# Reviewing a minibinder against YeeZ

The target is protein YeeZ from Cytophagales, possibly a single domain of it. Its binding site is a broad surface of loops, short helices and strands, mixing hydrophobic patches with charged side chains and exposed backbone.

Target sequence: MMNTSKRTCSLIGLGWLGLPLAERLLTLGYRVSGSTTTPDKVATLRHKGIHAIELRLSPAPEGDLPTLLDTDVLVVNVPPRAGQFGDQYHPEQMRLLAEAVRGSRIQHIIYVSSTSVYPELSRDVYEEDVQSPAQSAAPALATAEQYWLALAPERAVTVVRCAGLMGGSRIPGKYVAGRTVESGTLPVNYLHQVDAVGLLSAVIEQGLAGTFNAVAPQHPTREAVYRQSCAAFGYAEPTFVTPDKPLPFKRINGDRLTQATAYRFVYPDPLSFPYQP

Starting binder, 73 residues: DDDSRSDEQIDRLWAVAERKARRYVEANGLSPSRVQDYAEIFFGRFFEYLAAYSGDIGSEEGFQELLADFDDW

Here is the predicted structure of the unmutated complex.
Amino acid sequence: MMNTSKRTCSLIGLGWLGLPLAERLLTLGYRVSGSTTTPDKVATLRHKGIHAIELRLSPAPEGDLPTLLDTDVLVVNVPPRAGQFGDQYHPEQMRLLAEAVRGSRIQHIIYVSSTSVYPELSRDVYEEDVQSPAQSAAPALATAEQYWLALAPERAVTVVRCAGLMGGSRIPGKYVAGRTVESGTLPVNYLHQVDAVGLLSAVIEQGLAGTFNAVAPQHPTREAVYRQSCAAFGYAEPTFVTPDKPLPFKRINGDRLTQATAYRFVYPDPLSFPYQP
Amino acid sequence: DDDSRSDEQIDRLWAVAERKARRYVEANGLSPSRVQDYAEIFFGRFFEYLAAYSGDIGSEEGFQELLADFDDW
């Protein structure tokens, strides 16, 4: 009885971020559906309490899209696959999917984007620094964002530009072990998986609309992060050298989302991120 | 073994980062001497991309697919 009025949420894309988000939404009392391209995963997803629906975007939707779109909230977390299918594949997937959503009852759409839209401007970077594909280091991704934003204001639309998602077995020092590194002074733009799920959950719970960066508020240097993780996990420490000329960088500011949601980070400092090697 | 496979995967990642850097330098009219600089930048961005996208890179097919996506990211 208590949960019969709880909202429904569908996730298109149940990967590394999408699955823990779905699990969190279940604990919050949502009825959750999720897409998979793999029929074998259906039983696993159902064991977790997720209504698994087979769907492929090729680039047109193939599968039971009408059931996925019979929802209050839609989370779109689809990898671009530009290397495999070219720059226009993801924007075309998003164009076709957004057109199908236009006729639906969906009240709130969350598009999971990336801070890779931002060029290396060698300063703090804010959401307004990319408002069109022409301003973006990843014009196809910015185009995909625009297709979703065009459904506003009739529906709440949120674009969340996630920074580098960290956690699990991805340990920064491992990949530079024993190497010579010239980029040690560059700030990291990371977000721990726990806080990515927390911020997205807060967006969904609050019905928040707009474009937002999602990033940990602290930006230690690559050197600090690499040294810490190499020491913690026994990888050979890299050698840091100063490049001949300053390298360009970006430092992603996430204050807009934090202030709008009042979210408190569990892991605000990448130097303190837990990993599971 | 895990160590041998890990080293090979890292070497392939560096090759992709360098290829991305050459394309970027050429497209933006920058000196070819900047290729190594941008390869360092793009290599570091892989962790940001990988975490945002990747679930499991245990299979060769999954890793190859991820590298192809990163190459064009």

Every structure and binding outcome described here is a computational prediction, not a measurement.

The binder's second helix runs across the site, from target Glu182 and Pro248 to Leu165 and Arg170. Its first helix meets target Tyr175 and Arg179, while its third helix and tail lie along target Pro80 to Gly83. Each step alters the template, the best design so far, and is judged against it.

## Step 1: I41A/F43Y/R45K/E65T

I41A/F43Y/R45K/E65T is predicted to be deleterious and is dropped. In the template, binder Ile41 rests on target Pro248 and Phe43 on target Tyr175 and Val176, while binder Arg45 and Glu65 form salt bridges with target Glu120 and Arg81. The variant cannot be placed reliably, so which change matters is unknown.

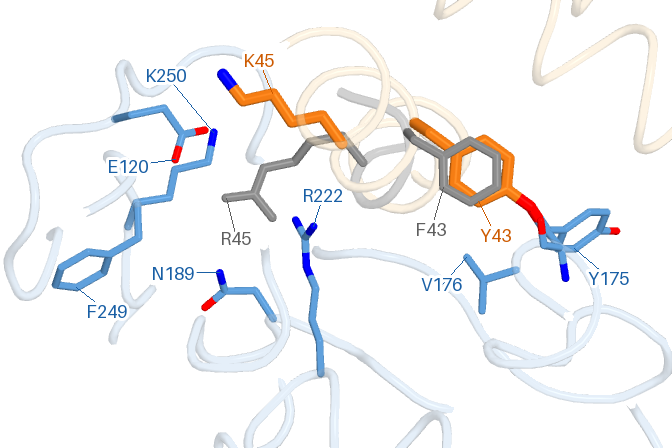
R45K and F43Y near target Glu120, Tyr175 and Lys250, with old side chains gray, new ones orange and target residues blue. In every panel, a dashed line is a polar contact in that particular model; only those that persist from model to model count as bonds in the text.

## Step 2: D37G

D37G is predicted to be strongly beneficial and gives the new template. Binder Asp37 touches target Leu247 but puts its negative charge beside target Glu182. Glycine removes that charge and hydrogen-bonds to Glu182 through its backbone, and binder Arg34 gains bonds to the backbone of target Lys245 and Pro246. Relief of repulsion is the likely explanation.

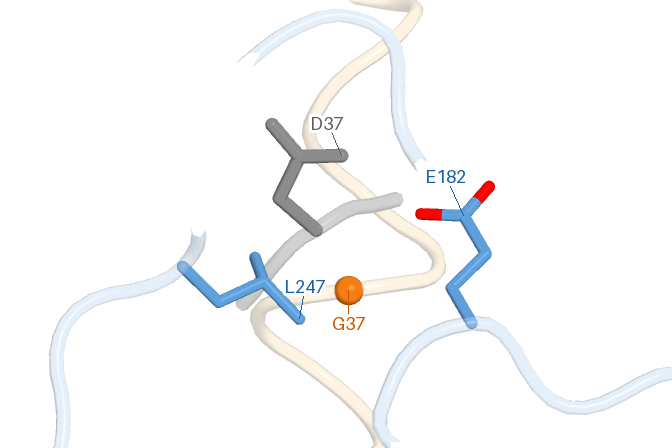
D37G beside target Glu182 and Leu247.

## Step 3: Q36K/E65W

The prediction for Q36K/E65W is neutral, so the template stays. Binder Lys36 keeps glutamine's hydrogen bond to the backbone of target Thr180. In the third helix, Trp65 lies against target Gln84, and binder positions 65 and 69 both lose salt bridges to target Arg81. Those bridges appear dispensable, or are offset by the new packing.

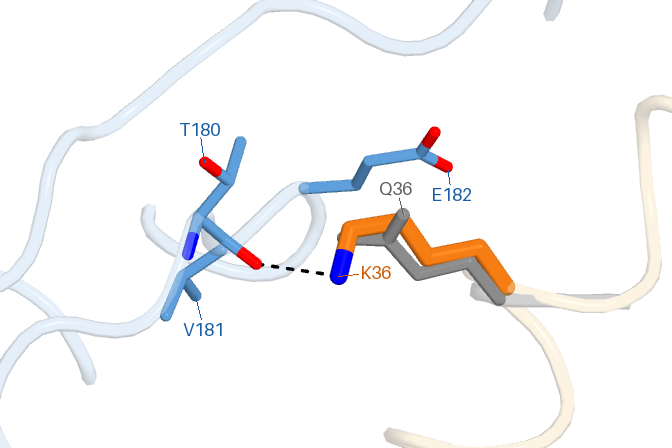
Q36K with target Thr180, Val181 and Glu182.

## Step 4: G44E

G44E is predicted to be neutral and is not kept. Binder Gly44, midway along the second helix, only grazes target Arg222. Glutamate packs against it and hydrogen-bonds to target Tyr190 and Tyr226. The cost of taking a carboxylate out of water may cancel these gains.

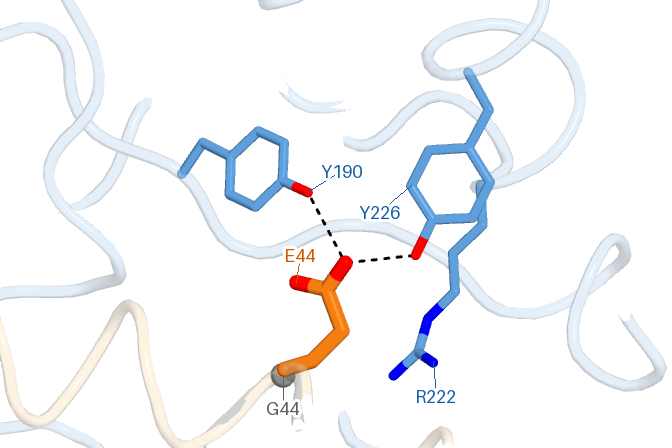
G44E among target Tyr190, Arg222 and Tyr226.

## Step 5: G37A/Y38V/E40A/F43L

A strongly deleterious effect is predicted for G37A/Y38V/E40A/F43L, which is discarded. No dependable binding arrangement emerges. Alanine cannot reproduce the side-chain hydrogen bonds that binder Glu40 makes at target Glu182 and Ser183, a plausible cause. However, the binder's aromatic rings on target Pro248 and Tyr175 disappear at the same time.

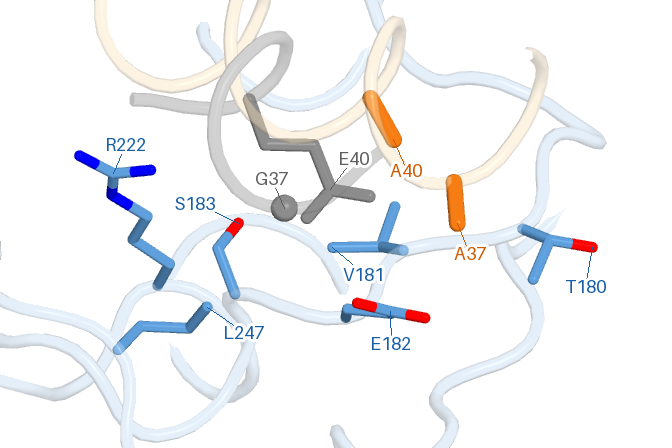
E40A and G37A near target Glu182, Ser183 and Leu247.

## Step 6: R34E/G37A

R34E/G37A is neutral in the prediction, leaving the template unchanged. Binder Glu34 loses arginine's bonds to the backbone of target Lys245 and Pro246, and Ala37 trades the bond to target Glu182 for contact with target Leu247. This suggests that the benefit in step 2 owes more to removing aspartate than to those hydrogen bonds.

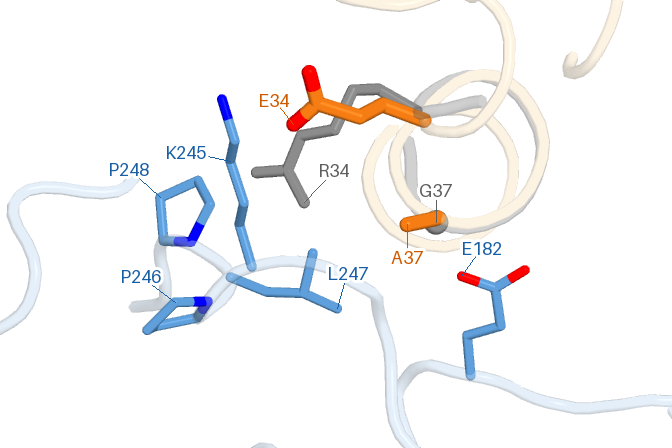
R34E and G37A with target Glu182, Lys245, Pro246 and Leu247.

## Step 7: F43V/A52V

F43V/A52V is predicted to be beneficial, and both substitutions enter the template. Near the end of the second helix, binder Ala52 hardly reaches the target, whereas valine sits against target Pro80 and Ser113. Neighbouring binder Ala51 gains a backbone bond to target Asn77. Binder Val43 gives up contact with target Tyr175, so better filling at position 52 is a reasonable inference, although neither substitution is tested alone.

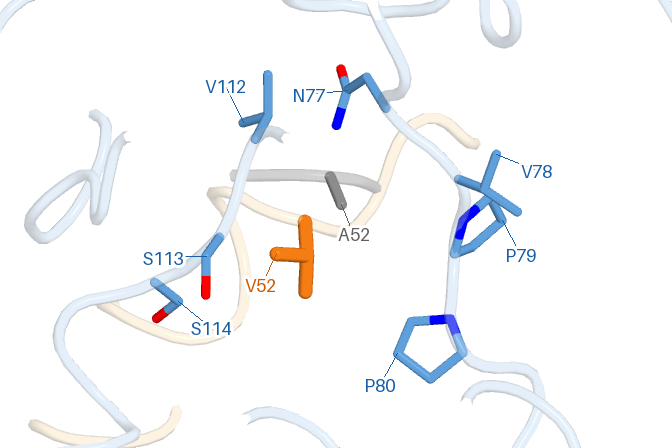
A52V near target Asn77, Pro80 and Ser113.

## Step 8: G44E

On the updated template, G44E is again predicted to be neutral and is left out. The hydrogen bonds to target Tyr190 and Tyr226 return, while binder Glu40 loses its backbone bond to target Arg222 and binder Ile41 leaves target Leu247. There is evidently room here, but glutamate brings no net gain.

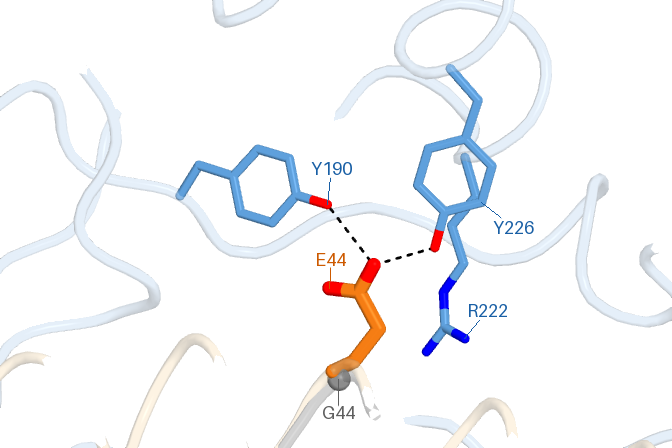
G44E facing target Tyr190, Arg222 and Tyr226.

## Step 9: G37F/A51T

G37F/A51T is predicted to be strongly deleterious, and the template stands. Binder Phe37 lies on target Glu182 and Leu247, but glycine's backbone bond and the binder's Arg34 contacts are lost. Binder Thr51 exchanges target Leu165 and Asn77 for Ser114 and a bond to the Ala163 backbone. Extra bulk at either close approach may shift the helix.

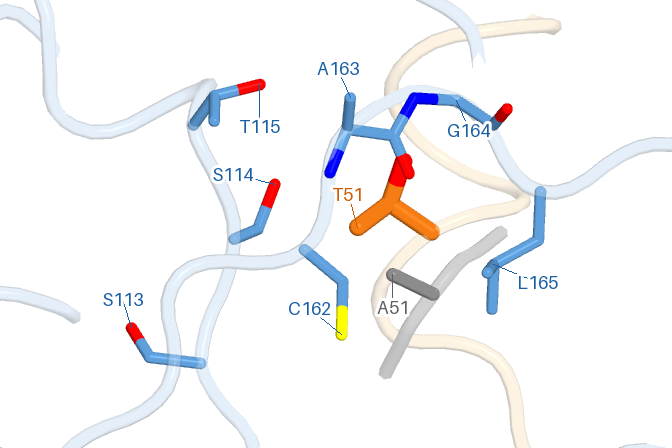
A51T among target Ser114, Cys162, Ala163 and Leu165.

## Step 10: E40A/W73L

The prediction for E40A/W73L is deleterious, so neither is retained. Binder Ala40 keeps only its backbone bond to target Arg222, releasing target Val181, Glu182 and Ser183. At the binder's tail, Trp73 touches target Pro80, Ala82, Ala138, Ala140 and Leu141, whereas leucine finds no lasting partner. Either loss could account for the result.

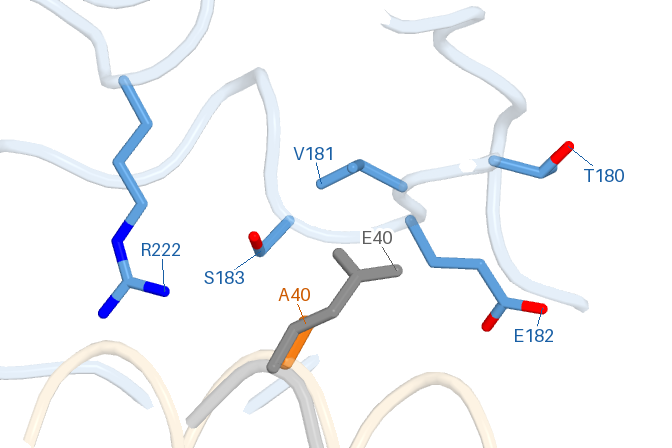
E40A beside target Val181, Glu182, Ser183 and Arg222.

## Step 11: D11Y/E18P/V52M/D69I

D11Y/E18P/V52M/D69I is predicted to be deleterious and is set aside. Binder Met52 reaches farther than valine, to target His90 and Leu141, but Ile69 loses aspartate's bonds to the backbone of target Arg81, Ala82 and Gly83. Binder Tyr11 and Pro18 make no stable target contact, and proline may disrupt the first helix. These effects cannot be separated.

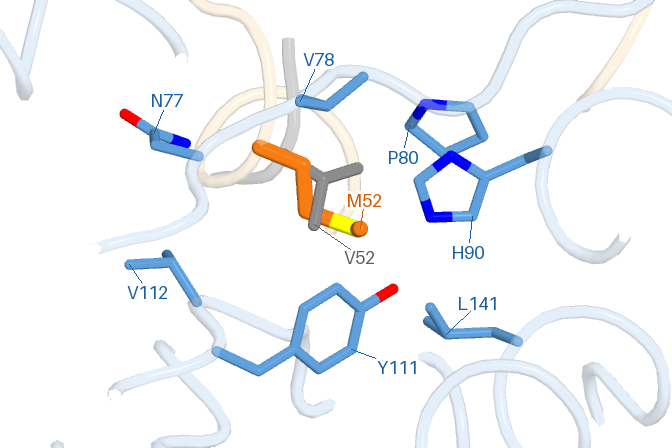
V52M near target Asn77, Pro80, His90 and Leu141.

## Step 12: I10W/E40Y/E48H/D69R

Predicted to be strongly deleterious, I10W/E40Y/E48H/D69R is rejected. Its position on the target is uncertain. It removes three binder carboxylates that bond to target backbone: Glu40 at Glu182 and Ser183, Asp69 at Arg81 to Gly83, and Glu48 at Ser116. Glu48 also pairs with target Lys250. These losses probably matter, though binder Trp10 could also crowd target Lys174 and Tyr175.

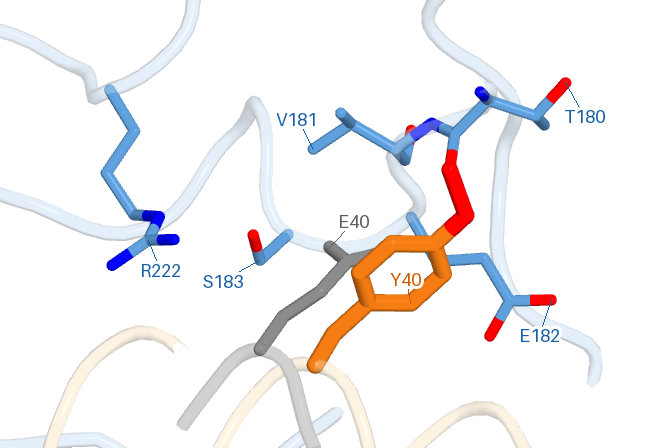
E40Y with target Val181, Glu182, Ser183 and Arg222.

## Step 13: V43L/Y49M/L50M/D72A

V43L/Y49M/L50M/D72A is predicted to be beneficial and becomes the template. Binder Leu43 restores contact with target Tyr175, Met50 adds a backbone bond to target Arg170, and binder Ser54 now pairs backbone to backbone with target Trp16. Binder Ala72 stays on target Ala82 without carrying a charge, while binder Met49 and Val52 lose contact with target Pro80. No single substitution can take the credit.

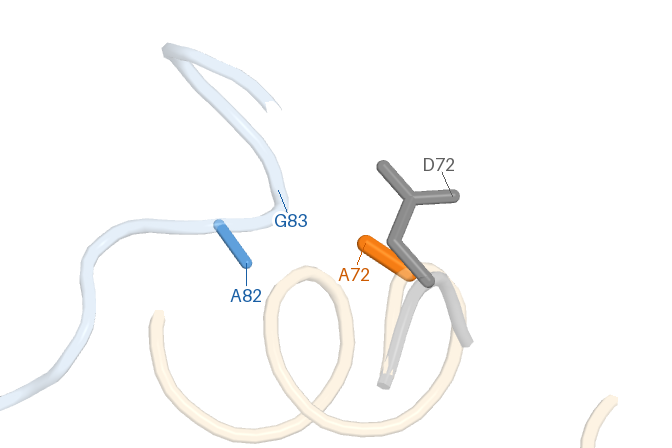
D72A beside target Ala82 and Gly83.

## Step 14: F46V/F47Y

A deleterious effect is predicted for F46V/F47Y, and the template holds. Binder Tyr47 keeps phenylalanine's contacts with target Met166, Tyr175 and Tyr190 and adds a bond to the backbone of target Pro172. Binder Val46 loses only a glancing touch on Tyr175. The contacts do not explain the decline; burying a hydroxyl or loosening the binder's own core might.

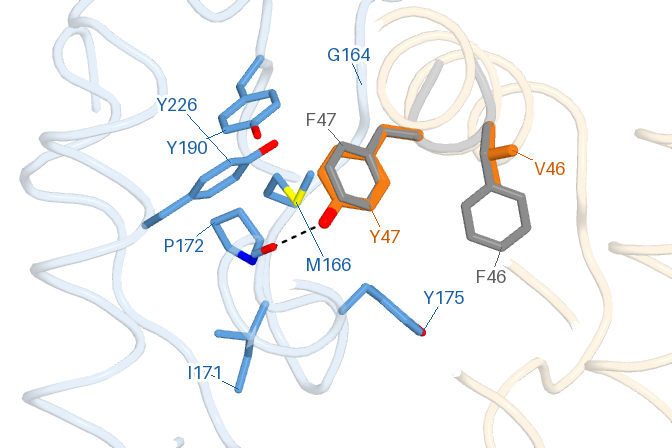
F47Y and F46V near target Met166, Pro172, Tyr175 and Tyr190.

## Step 15: E48Y/D69F

E48Y/D69F is predicted to be deleterious and is not carried forward. Binder Tyr48 spreads onto target Gly164 and Asn189 but forfeits the salt bridge to target Lys250 and the bond to Thr115. Binder Phe69 touches target Asp87 but loses the bonds to target Arg81, Ala82 and Gly83. Aromatic packing seems a poor exchange for these polar interactions.

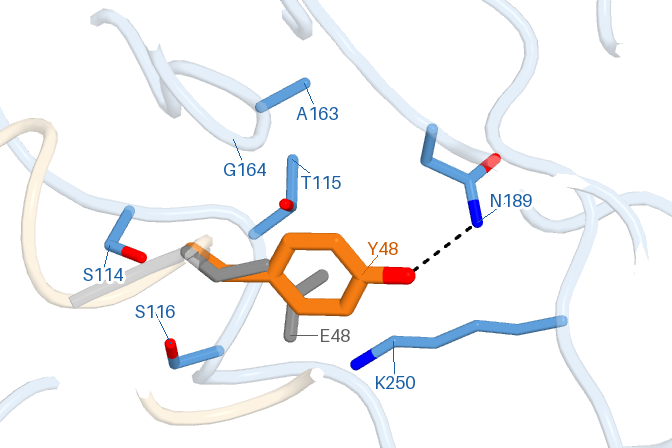
E48Y among target Thr115, Ser116, Asn189 and Lys250.

## Step 16: Q36L/L43N/G44A/A68L

Q36L/L43N/G44A/A68L is deleterious in the prediction, so the template remains. Binder Leu36 still lies on target Glu182, and binder Ala44 and Leu68 remain marginal to the interface. The clearest change is that polar Asn43 loses leucine's contact with target Tyr175, while binder Phe47 leaves target Tyr190. Poorer hydrophobic packing is a possible cause.

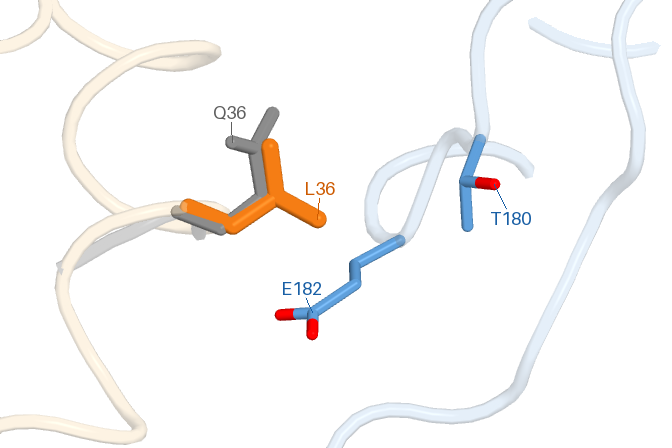
Q36L beside target Thr180 and Glu182.

## The resulting design and what the target favors

The best design is that of step 13, which carries D37G/F43L/Y49M/L50M/A52V/D72A. It is predicted to be far better than the start, with a confidently modelled interface.

Final sequence: DDDSRSDEQIDRLWAVAERKARRYVEANGLSPSRVQGYAEIFLGRFFEMMAVYSGDIGSEEGFQELLADFDAW

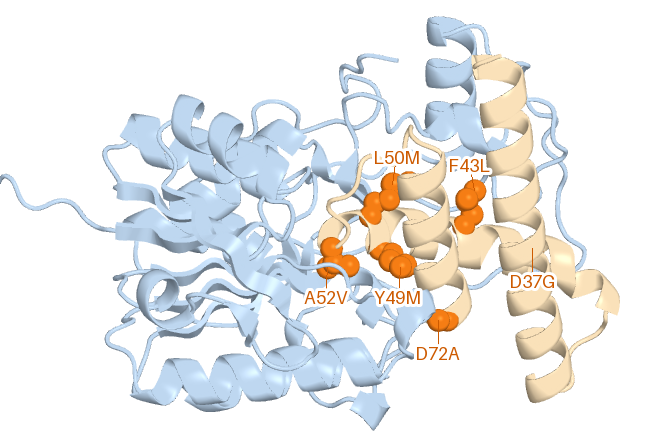
The final complex, with the target pale blue, the binder pale orange and side chains that differ from the start as orange spheres.

The predictions favor a binder with three acidic anchors: Glu40 at target Glu182 and Ser183, Glu48 at target Thr115 and Lys250, and Asp69 on the backbone of target Arg81 to Gly83. Around them they favor hydrophobic binder residues: Leu43 and Phe47 by target Tyr175, a small Ala51 on target Cys162 and Leu165, Val52 by target Ser113, and Trp73 on target Pro80 and Leu141. These preferences are inferred from grouped substitutions.

The clearest preference is for a small, uncharged residue at binder position 37, beside target Glu182. The predictions argue against aspartate there and, less directly, against bulk at positions 37 or 51, proline within a helix, and replacing the acidic anchors. Added contacts alone, as with binder Glu44, need not improve predicted binding.